# Shaping an antibody Fv against a LysM domain protein

The Fv covered a patch of strands and loops on a LysM domain-containing protein from Secundilactobacillus kimchicus. Valines, leucines and a proline made much of this surface hydrophobic, with glutamates, a lysine and accessible backbone groups offering polar partners.

Target sequence: MKMSKQTLLKQTGTAFLNEVEVPVAAYKVADGDSLYGLWIKFRSQTTVGAIMTVNKLTTSELQPGKSLKIPLVL

Starting Fv: VH: EVQLVESGGGLVQPGGSLRLSCAASGFTLSKKWIHWVRQAPGKGLEWVARIVALLGITRYADSVKGRFTISADTSKNTAYLQMNSLRAEDTAVYYCSRQNVKLLNAFDVWGQGTLVTVSS VL: DIQMTQSPSSLSASVGDRVTITCRASQDIGNYLAWYQQKPGKAPKLLIYSASSLQSGVPSRFSGSRSGTDFTLTISSLQPEDFATYYCQQNLGLPFTFGQGTKVEIK

Modelled complex:
């Protein structure tokens, strides 16, 4: 694996994940985004499960233009 | 009153093991972001490990991965650092600290530290 | 990893002097910068969080500022109890890294 630096999201607020206060970054969903793609992009900081739990998602579907909380838990 | 108190430091031979404790009072440790930070004699501060016990998440500095394990016991409100395969360069005062996510992750509570000396 | 370059490594100053300590981050860390004071034989104590915000109970002579990736801790009028070593810390991403420290000695 090549040494590369990921862009690190910066906290814009906090949220609770299973009674733990965690930092979150606000992310505006773009056309073509998927939960897996977002995890790949920010995998040093978050997980799909954490994203779904914090945003109360029941499916992996994302609405372009909506704000998504990315929990910075890693 | 919010406190962290480390214990378990001492003298150990290279290759040996030691377990440090970090007892919390005034808050629920398992709901918080708890770190170990070490300081070699006359040197600066080095981050070692982090746990968020209720989320089951741990992270380690590369220098200690595979040798150190951070854990917590919720019933005792205590975090632990199990240190195996100790080396001379692990000699340091070990602090536990609490990260405050509302303060952009600053460490707002520190224990007094416990000294680990690795020497033959 | 994000490196923090702190300067100077030591300085001597008189009571009442304005003291300035700087840290530079190796990449953009936003305001994810904390300053700590450590006296001999004691644990570090949080002074400044979020680059410029004063922690509760810390005297107002301490202040922090940011310009890009350059961060400054200022003590506006040095007091005898400010004799200590000061560390910056980036806390954007793990491993959280510290500057090497600045020892402030009273002349």
């Amino acid at each position: 694996m090549k040494m590369s630096k990921q862009t690190l999201l910066k906290q814009t607020g906090t949220a609770f994940l299973n009674e733990v206060e965690v930092p979150v970054a606000a992310y505006k969903v773009a056309d073509g985004d998927s939960l897996y793609g977002l995890w790949i992009k920010f995998r040093s900081q978050t997980t799909v499960g954490a994203i779904m739990t914090v945003n109360k998602l029941t499916t992996s579907e994302l609405q372009p233009g909506k704000s998504l909380k990315i929990p910075l838990v890693l | 009153e919010v406190q962290l108190v480390e214990s378990g430091g001492g003298l150990v031979q290279p290759g040996g093991s030691l377990r440090l404790s970090c007892a919390a009072s005034g808050f629920t440790l398992s709901k918080k972001w708890i770190h170990w930070v070490r300081q070699a004699p006359g040197k600066g501060l080095e981050w070692v490990a982090r746990i968020v016990a209720l989320l089951g998440i741990t992270r380690y500095a590369d220098s200690v991965k595979g040798r150190f394990t951070i854990s917590a016991d919720t019933s005792k409100n205590t975090a632990y650092l199990q240190m195996n395969s100790l080396r001379a360069e692990d000699t340091a005062v070990y602090y536990c600290s609490r990260q405050n996510v509302k303060l952009l992750n600053a460490f707002d509570v520190w224990g007094q530290g416990t000294l680990v000396t690795v020497s033959s | 990893d994000i490196q923090m370059t702190q300067s100077p490594s030591s300085l001597s100053a008189s009571v009442g002097d304005r003291v300035t300590i700087t840290c530079r981050a190796s990449q953009d860390i936003g305001n994810y910068l904390a300053w700590y004071q450590q006296k001999p034989g004691k644990a570090p104590k949080l002074l400044i969080y979020s680059a410029s915000s004063l922690q509760s109970g810390v005297p107002s002579r301490f202040s922090g500022s940011r310009s890009g990736t350059d961060f400054t801790l200022t003590i506006s009028s040095l007091q005898p109890e400010d004799f200590a070593t000061y560390y910056c810390q980036q806390n954007l991403g793990l491993p959280f890294t510290f500057g090497q420290g600045t020892k402030v000695e009273i002349k």

Numbering is sequential along each chain, and binder residues carry a VH or VL prefix. All structures were modeled, and every binding outcome is a prediction drawn from those models, not a measurement.

At the start, VH W33 lay against target V22, P23 and V73 and hydrogen-bonded to the E21 backbone. CDR-H2 covered target L17, V20 and V73, while VH V101 rested on target E21 and P23 and bonded through its backbone to Q11. Salt bridges joined VH K31 to target E19, VH K102 to target E21, and VL D28 to target K10.

## 1. VH L104T + VH N105Y + VL L94P

This variant was predicted to weaken binding relative to the starting Fv, which remained the current lead. VH Y105 reached target P23 and bonded to the L72 backbone, and VL P94 met target L74, but VH T104 largely gave up the leucine's contact with target Q11. The new contacts apparently did not repay the cost of the combination.

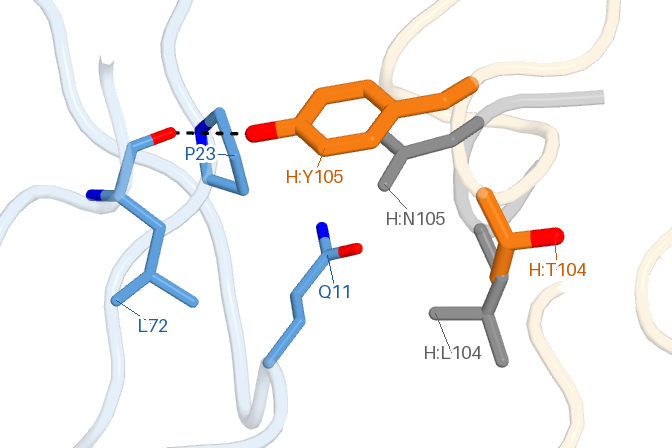
VH N105Y and VH L104T near target Q11, P23 and L72, with old side chains gray, new ones orange and target residues blue. Only one of the repeated predictions is pictured each time, with dashes for its possible hydrogen bonds; the discussion ignores those that don't recur across predictions.

## 2. VH N105D + VL Q27E + VL G30V

These replacements were computed to be unfavorable. VL V30 settled against target K10, but VL Y32 lost its packing there and VL L92 left target L8. The valine may simply have displaced useful neighbors, and neither new carboxylate found a salt bridge.

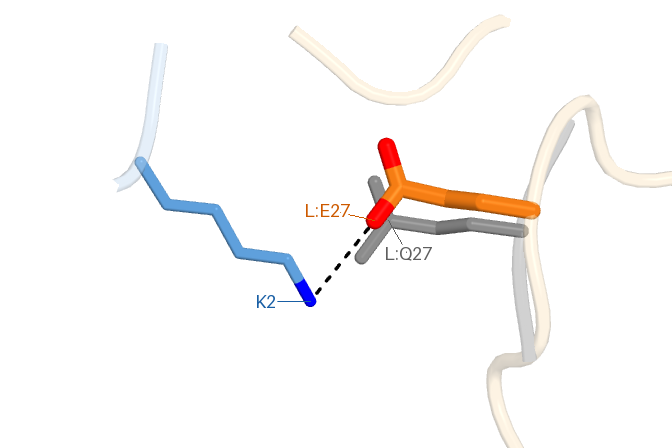
VL Q27E and target K2, with the old binder laid onto the new pose.

## 3. VH V101R + VL Y32R

The pair brought a large predicted loss. The complex could not be modeled reliably, so its contacts are unknown. Both original residues had hydrogen-bonded with target Q11, and long, charged arginines may have been hard to accommodate there.

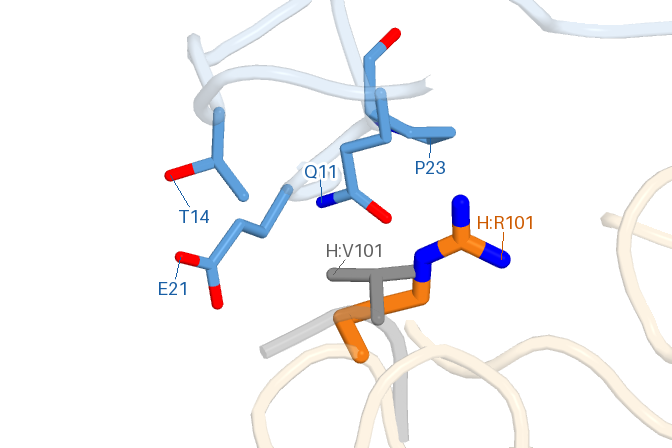
VH V101R with target Q11, T14, E21 and P23.

## 4. VH K31W + VH R50L + VH L54A

This set was predicted to be deleterious. VH W31 still lay against target E19 but could not form the lysine's salt bridge. VH A54 scarcely reached target V20, and VH L50 lost a glancing contact with target V73 and L74. Lost charge pairing and thinner hydrophobic cover could both have contributed.

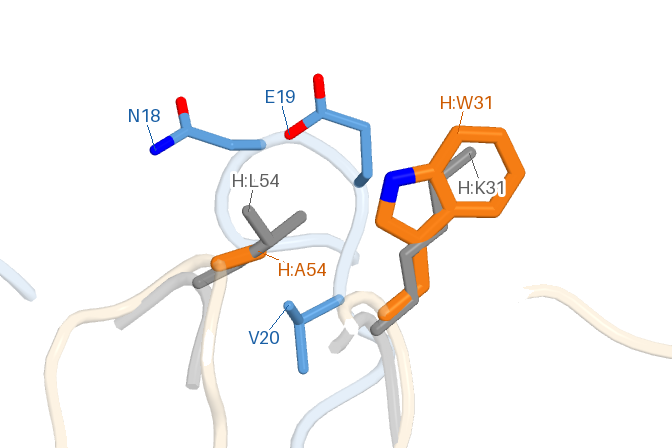
VH K31W and VH L54A beside target N18, E19 and V20.

## 5. VH W33M + VL L92M

The methionines were predicted to weaken binding. VH M33 kept target V22 but surrendered P23, V73 and the bond to the E21 backbone, having neither the indole's broad face nor its NH donor. That probably outweighed additions elsewhere, including VL M92 reaching target K10.

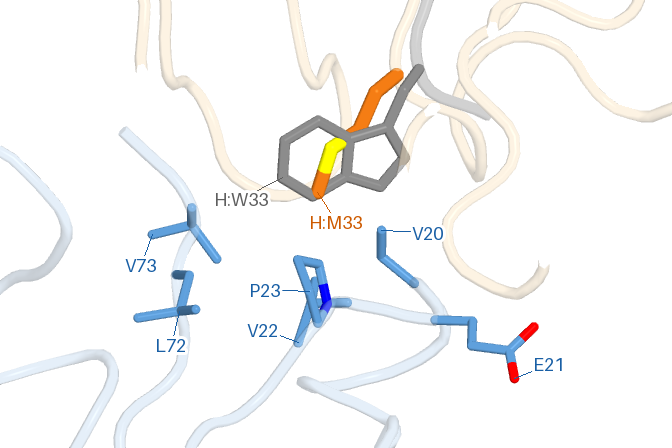
VH W33M among target V20, E21, V22, P23, L72 and V73.

## 6. VH L55V + VL L92I

The result was a predicted loss, which the contacts did not explain. VH V55 still covered target L17 and V20, while VL I92 kept target L8 and added K10. Both replacements introduced beta branching, which can restrict local conformation.

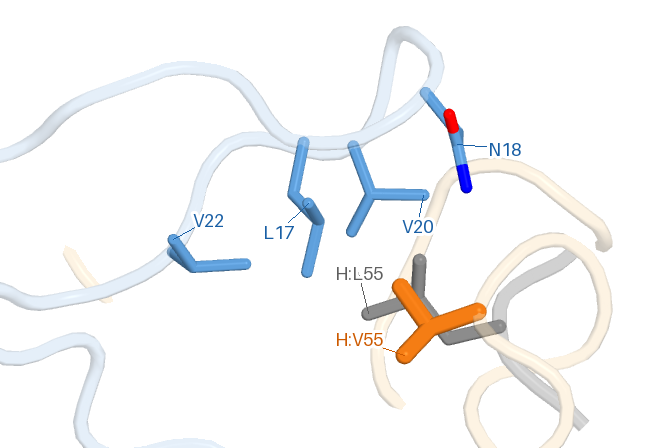
VH L55V with target L17, N18, V20 and V22.

## 7. VH R59K + VH L104I + VL G93F

This variant was predicted to be neutral and was not carried forward. VH K59 still grazed target L74, and VH I104 preserved the contact with target Q11. VL F93 reached target L8 and Q45, where glycine had made no lasting contact, yet the wider footprint brought no net advantage.

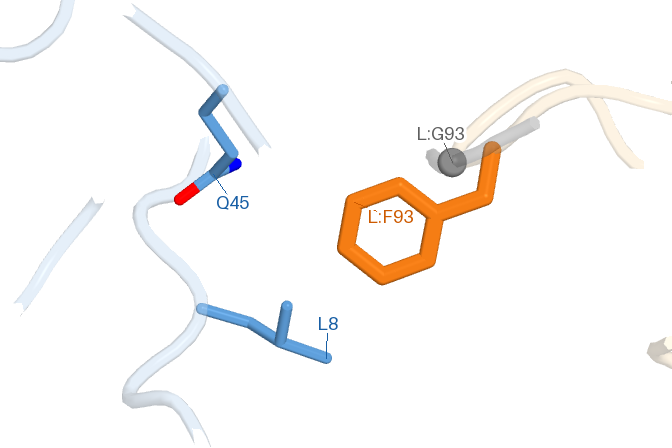
VL G93F with target L8 and Q45.

## 8. VH I57V + VH V101Y + VL Y32G

The combination was computed to be strongly unfavorable. No dependable binding geometry emerged. It put a large ring where VH V101 had fitted against target E21 and P23, removed the VL ring beside target K10 and Q11, and shortened the side chain over target V73; any of these could have mattered.

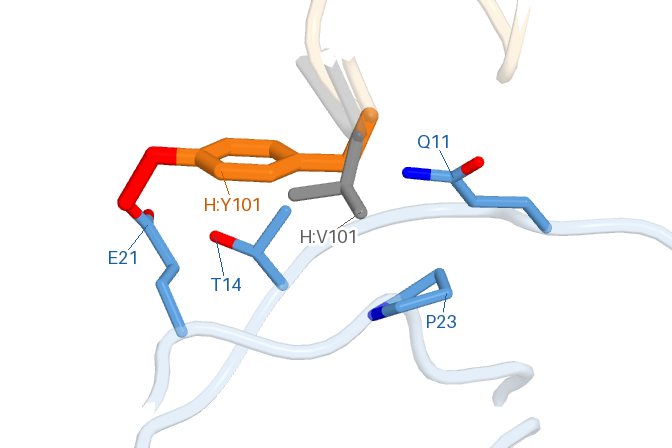
VH V101Y with target Q11, T14, E21 and P23.

## 9. VH L54Q + VH L103K

This pair was predicted to strengthen binding, and both replacements entered the current lead. VH Q54 retained the leucine's contact with target V20 and added hydrogen bonds with N18, involving the backbone of each partner. Glutamine suits such a mixed site, with methylenes for packing and an amide for bonding. VH 103 had no persistent target contact before or after, so the glutamine was the likelier contributor, though it was never tested alone.

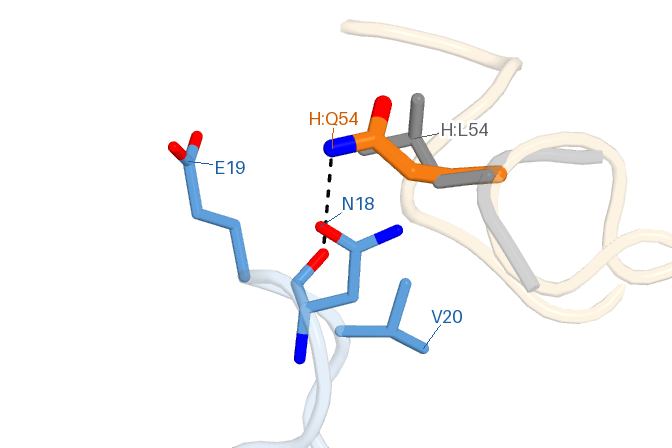
VH L54Q beside target N18, E19 and V20.

## 10. VH W33Y + VL D28W

Against the new lead, these replacements gave a large predicted loss. VH Y33 only skimmed the surface that tryptophan had covered and made no bond to the target E21 backbone, suggesting that aromatic character alone was insufficient. VL W28 also removed the salt bridge to target K10.

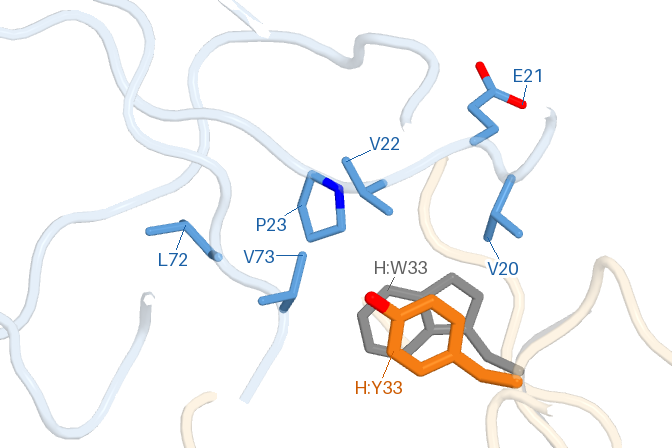
VH W33Y among target V20, E21, V22, P23, L72 and V73.

## 11. VH R50M + VL Y32W

The variant was computed to be unfavorable. VL W32 lay along target K10 and Q11 without the tyrosine's bond to the Q11 backbone. VH M50 lost the arginine's marginal contact with target V73 and L74, and VH V101 traded target E21 for V22, perhaps reflecting a small shift in fit.

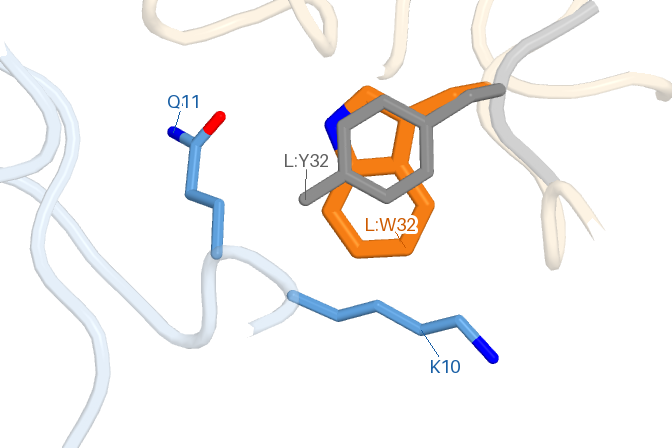
VL Y32W beside target K10 and Q11.

## 12. VH Q54D + VH I57V + VH K102G

Together these were predicted to be deleterious. VH D54 lost the bonds to target N18 and most contact with V20, VH V57 drew back from target V73, and VH G102 gave up the salt bridge to target E21. With every edited side chain shortened at once, the cost could not be apportioned.

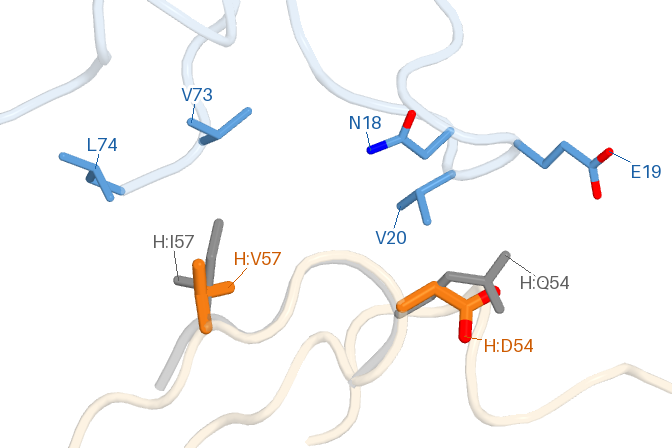
VH Q54D and VH I57V with target N18, E19, V20, V73 and L74.

## 13. VH L55F + VL G30K + VL L92M

This set was predicted to weaken binding greatly. VH F55 extended to target V22, but VH V52 left target V20 and VH Q54 lost its backbone bond to target N18, as though the ring had crowded CDR-H2. VL M92 lost target L8. The bridge from VL D28 to target K10 also disappeared, possibly disturbed by the new positive charge at VL 30.

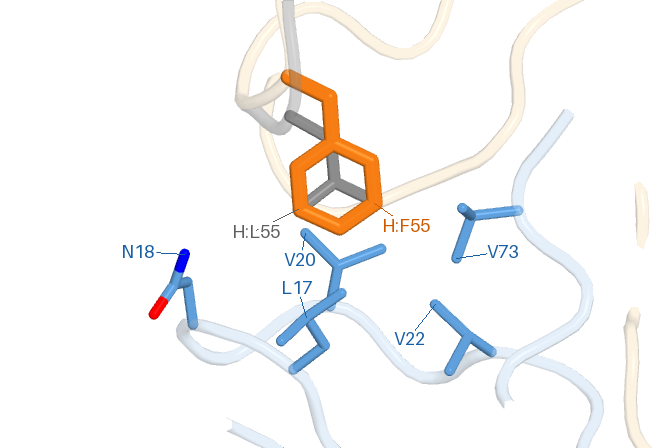
VH L55F with target L17, N18, V20, V22 and V73.

## 14. VH R50G + VH L104Y + VL G30R

A large predicted loss followed. The placement of the Fv was too uncertain for contacts to explain it. An arginine near target K10, a bulkier residue beside target Q11 and lost side-chain support at VH 50 were all plausible liabilities.

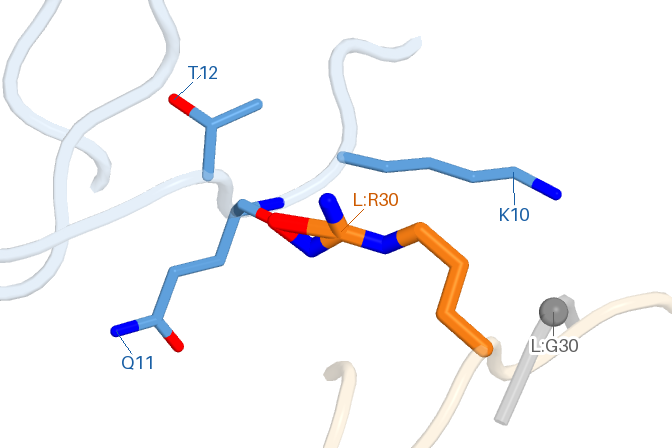
VL G30R with target K10, Q11 and T12.

## 15. VH K31R + VH V101F + VL L92M

These replacements were computed to be unfavorable. VH R31 kept the bridge to target E19, and VL M92 kept target L8 and K10. VH F101 spread over target T14, E21, V22 and P23 but lost the backbone bond to Q11. Hydrogen bonds from VH W33 and the VH Q54 backbone went too, suggesting that the ring propped the interface apart.

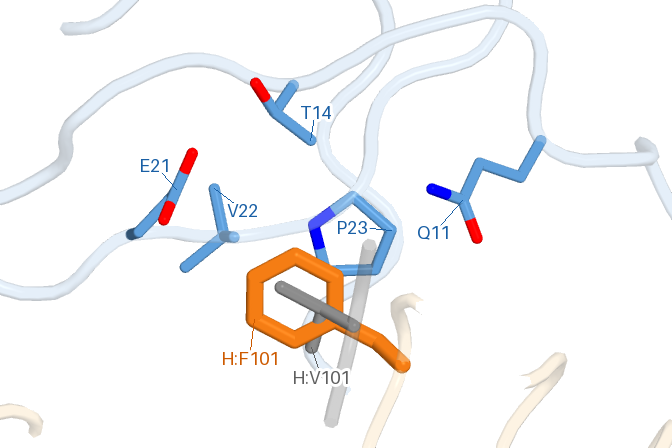
VH V101F with target Q11, T14, E21, V22 and P23.

## 16. VH K102G + VH L104K + VL Y32L

The combination was predicted to be beneficial and became the current lead. VH K104 stayed against target Q11 and bonded to its backbone, a role VL Y32 had played, while VH N105 gained a bond to the same residue. VL L32 preserved the packing against target K10.

VH G102 again gave up the bridge to target E21, so that bridge was dispensable in this setting. Glycine may have let CDR-H3 settle around target Q11, but its presence in variant 12 cautions against crediting it alone.

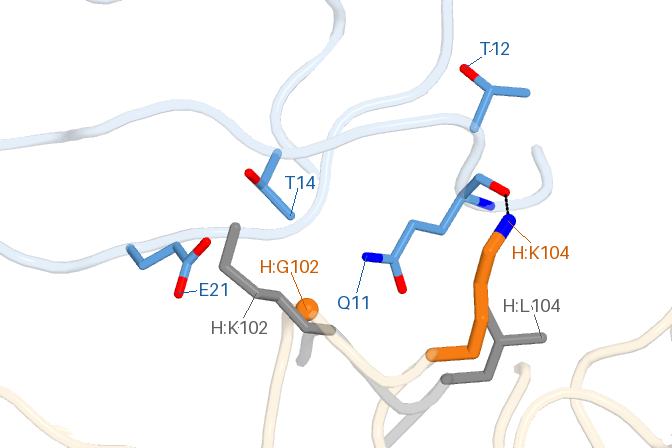
VH K102G and VH L104K with target Q11, T12, T14 and E21.

## 17. VH V101L + VL D28A

Relative to that lead, this pair was predicted to be strongly deleterious. VH L101 kept target E21 and P23 but lost T14, V22 and the backbone bond to Q11. VL A28 could not pair with target K10, and VL L32 slipped off that lysine too. Loosening both chains' contacts together probably accounted for the size of the loss.

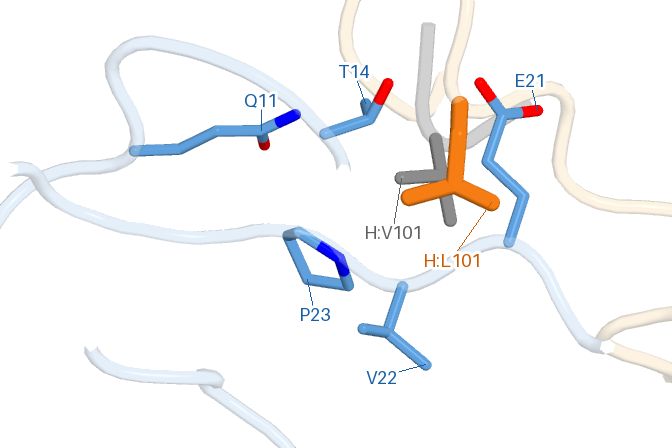
VH V101L with target Q11, T14, E21, V22 and P23.

## 18. VH L55S + VH N105G

This variant gave a predicted loss. Small, polar VH S55 abandoned the leucine's contacts with target L17, N18 and V20, and nearby VH I57 came off target V73. VH G105 lost the hydrogen bond to target Q11, so either replacement could have been responsible.

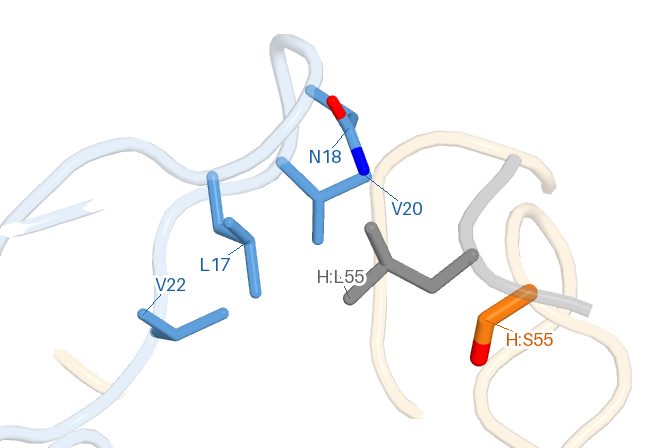
VH L55S with target L17, N18, V20 and V22.

## The final design and what the target wants

The best design was variant 16, carrying VH L54Q + VH K102G + VH L103K + VH L104K + VL Y32L. It showed a large predicted gain over the start, with a confidently modeled interface.

Final Fv: VH: EVQLVESGGGLVQPGGSLRLSCAASGFTLSKKWIHWVRQAPGKGLEWVARIVAQLGITRYADSVKGRFTISADTSKNTAYLQMNSLRAEDTAVYYCSRQNVGKKNAFDVWGQGTLVTVSS VL: DIQMTQSPSSLSASVGDRVTITCRASQDIGNLLAWYQQKPGKAPKLLIYSASSLQSGVPSRFSGSRSGTDFTLTISSLQPEDFATYYCQQNLGLPFTFGQGTKVEIK

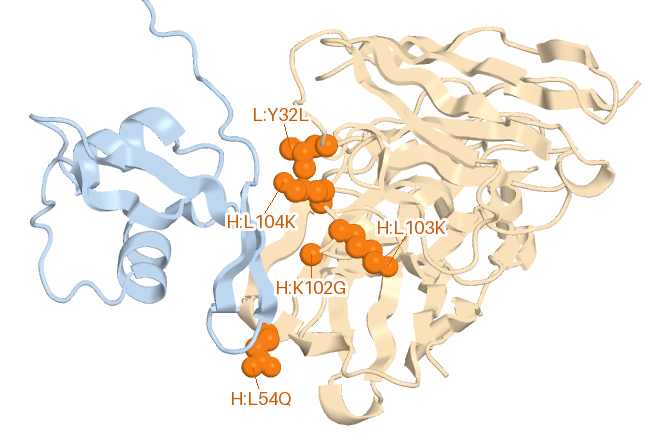
The whole final complex, with the target pale blue, the binder pale orange and side chains that differ from the start as orange spheres.

Since replacements always came in groups, preferences at single positions remain inferences. The predictions favored a closely fitted hydrophobic center: tryptophan at VH 33, covering target V22, P23 and V73 while bonding to the E21 backbone, and compact valine at VH 101. Beside them, aliphatic VH V52, L55 and I57 covered target L17, V20 and V73.

Around that center, they favored hydrogen bonding, with glutamine at VH 54 for the target N18 backbone, and lysine at VH 104 and asparagine at VH 105 for target Q11, accompanied by glycine at VH 102. They also favored a positive residue at VH 31 opposite target E19, aspartate at VL 28 opposite target K10, and leucines at VL 32 and 92 over the target K10 and L8 region.

The predictions went against variants that enlarged VH 101, replaced VH W33, shrank or enlarged VH L55, put positive charge at VL 30, or removed the charge partners of target K10 and E19. Extra packing did not compensate when the fit and backbone hydrogen bonds of the center were lost.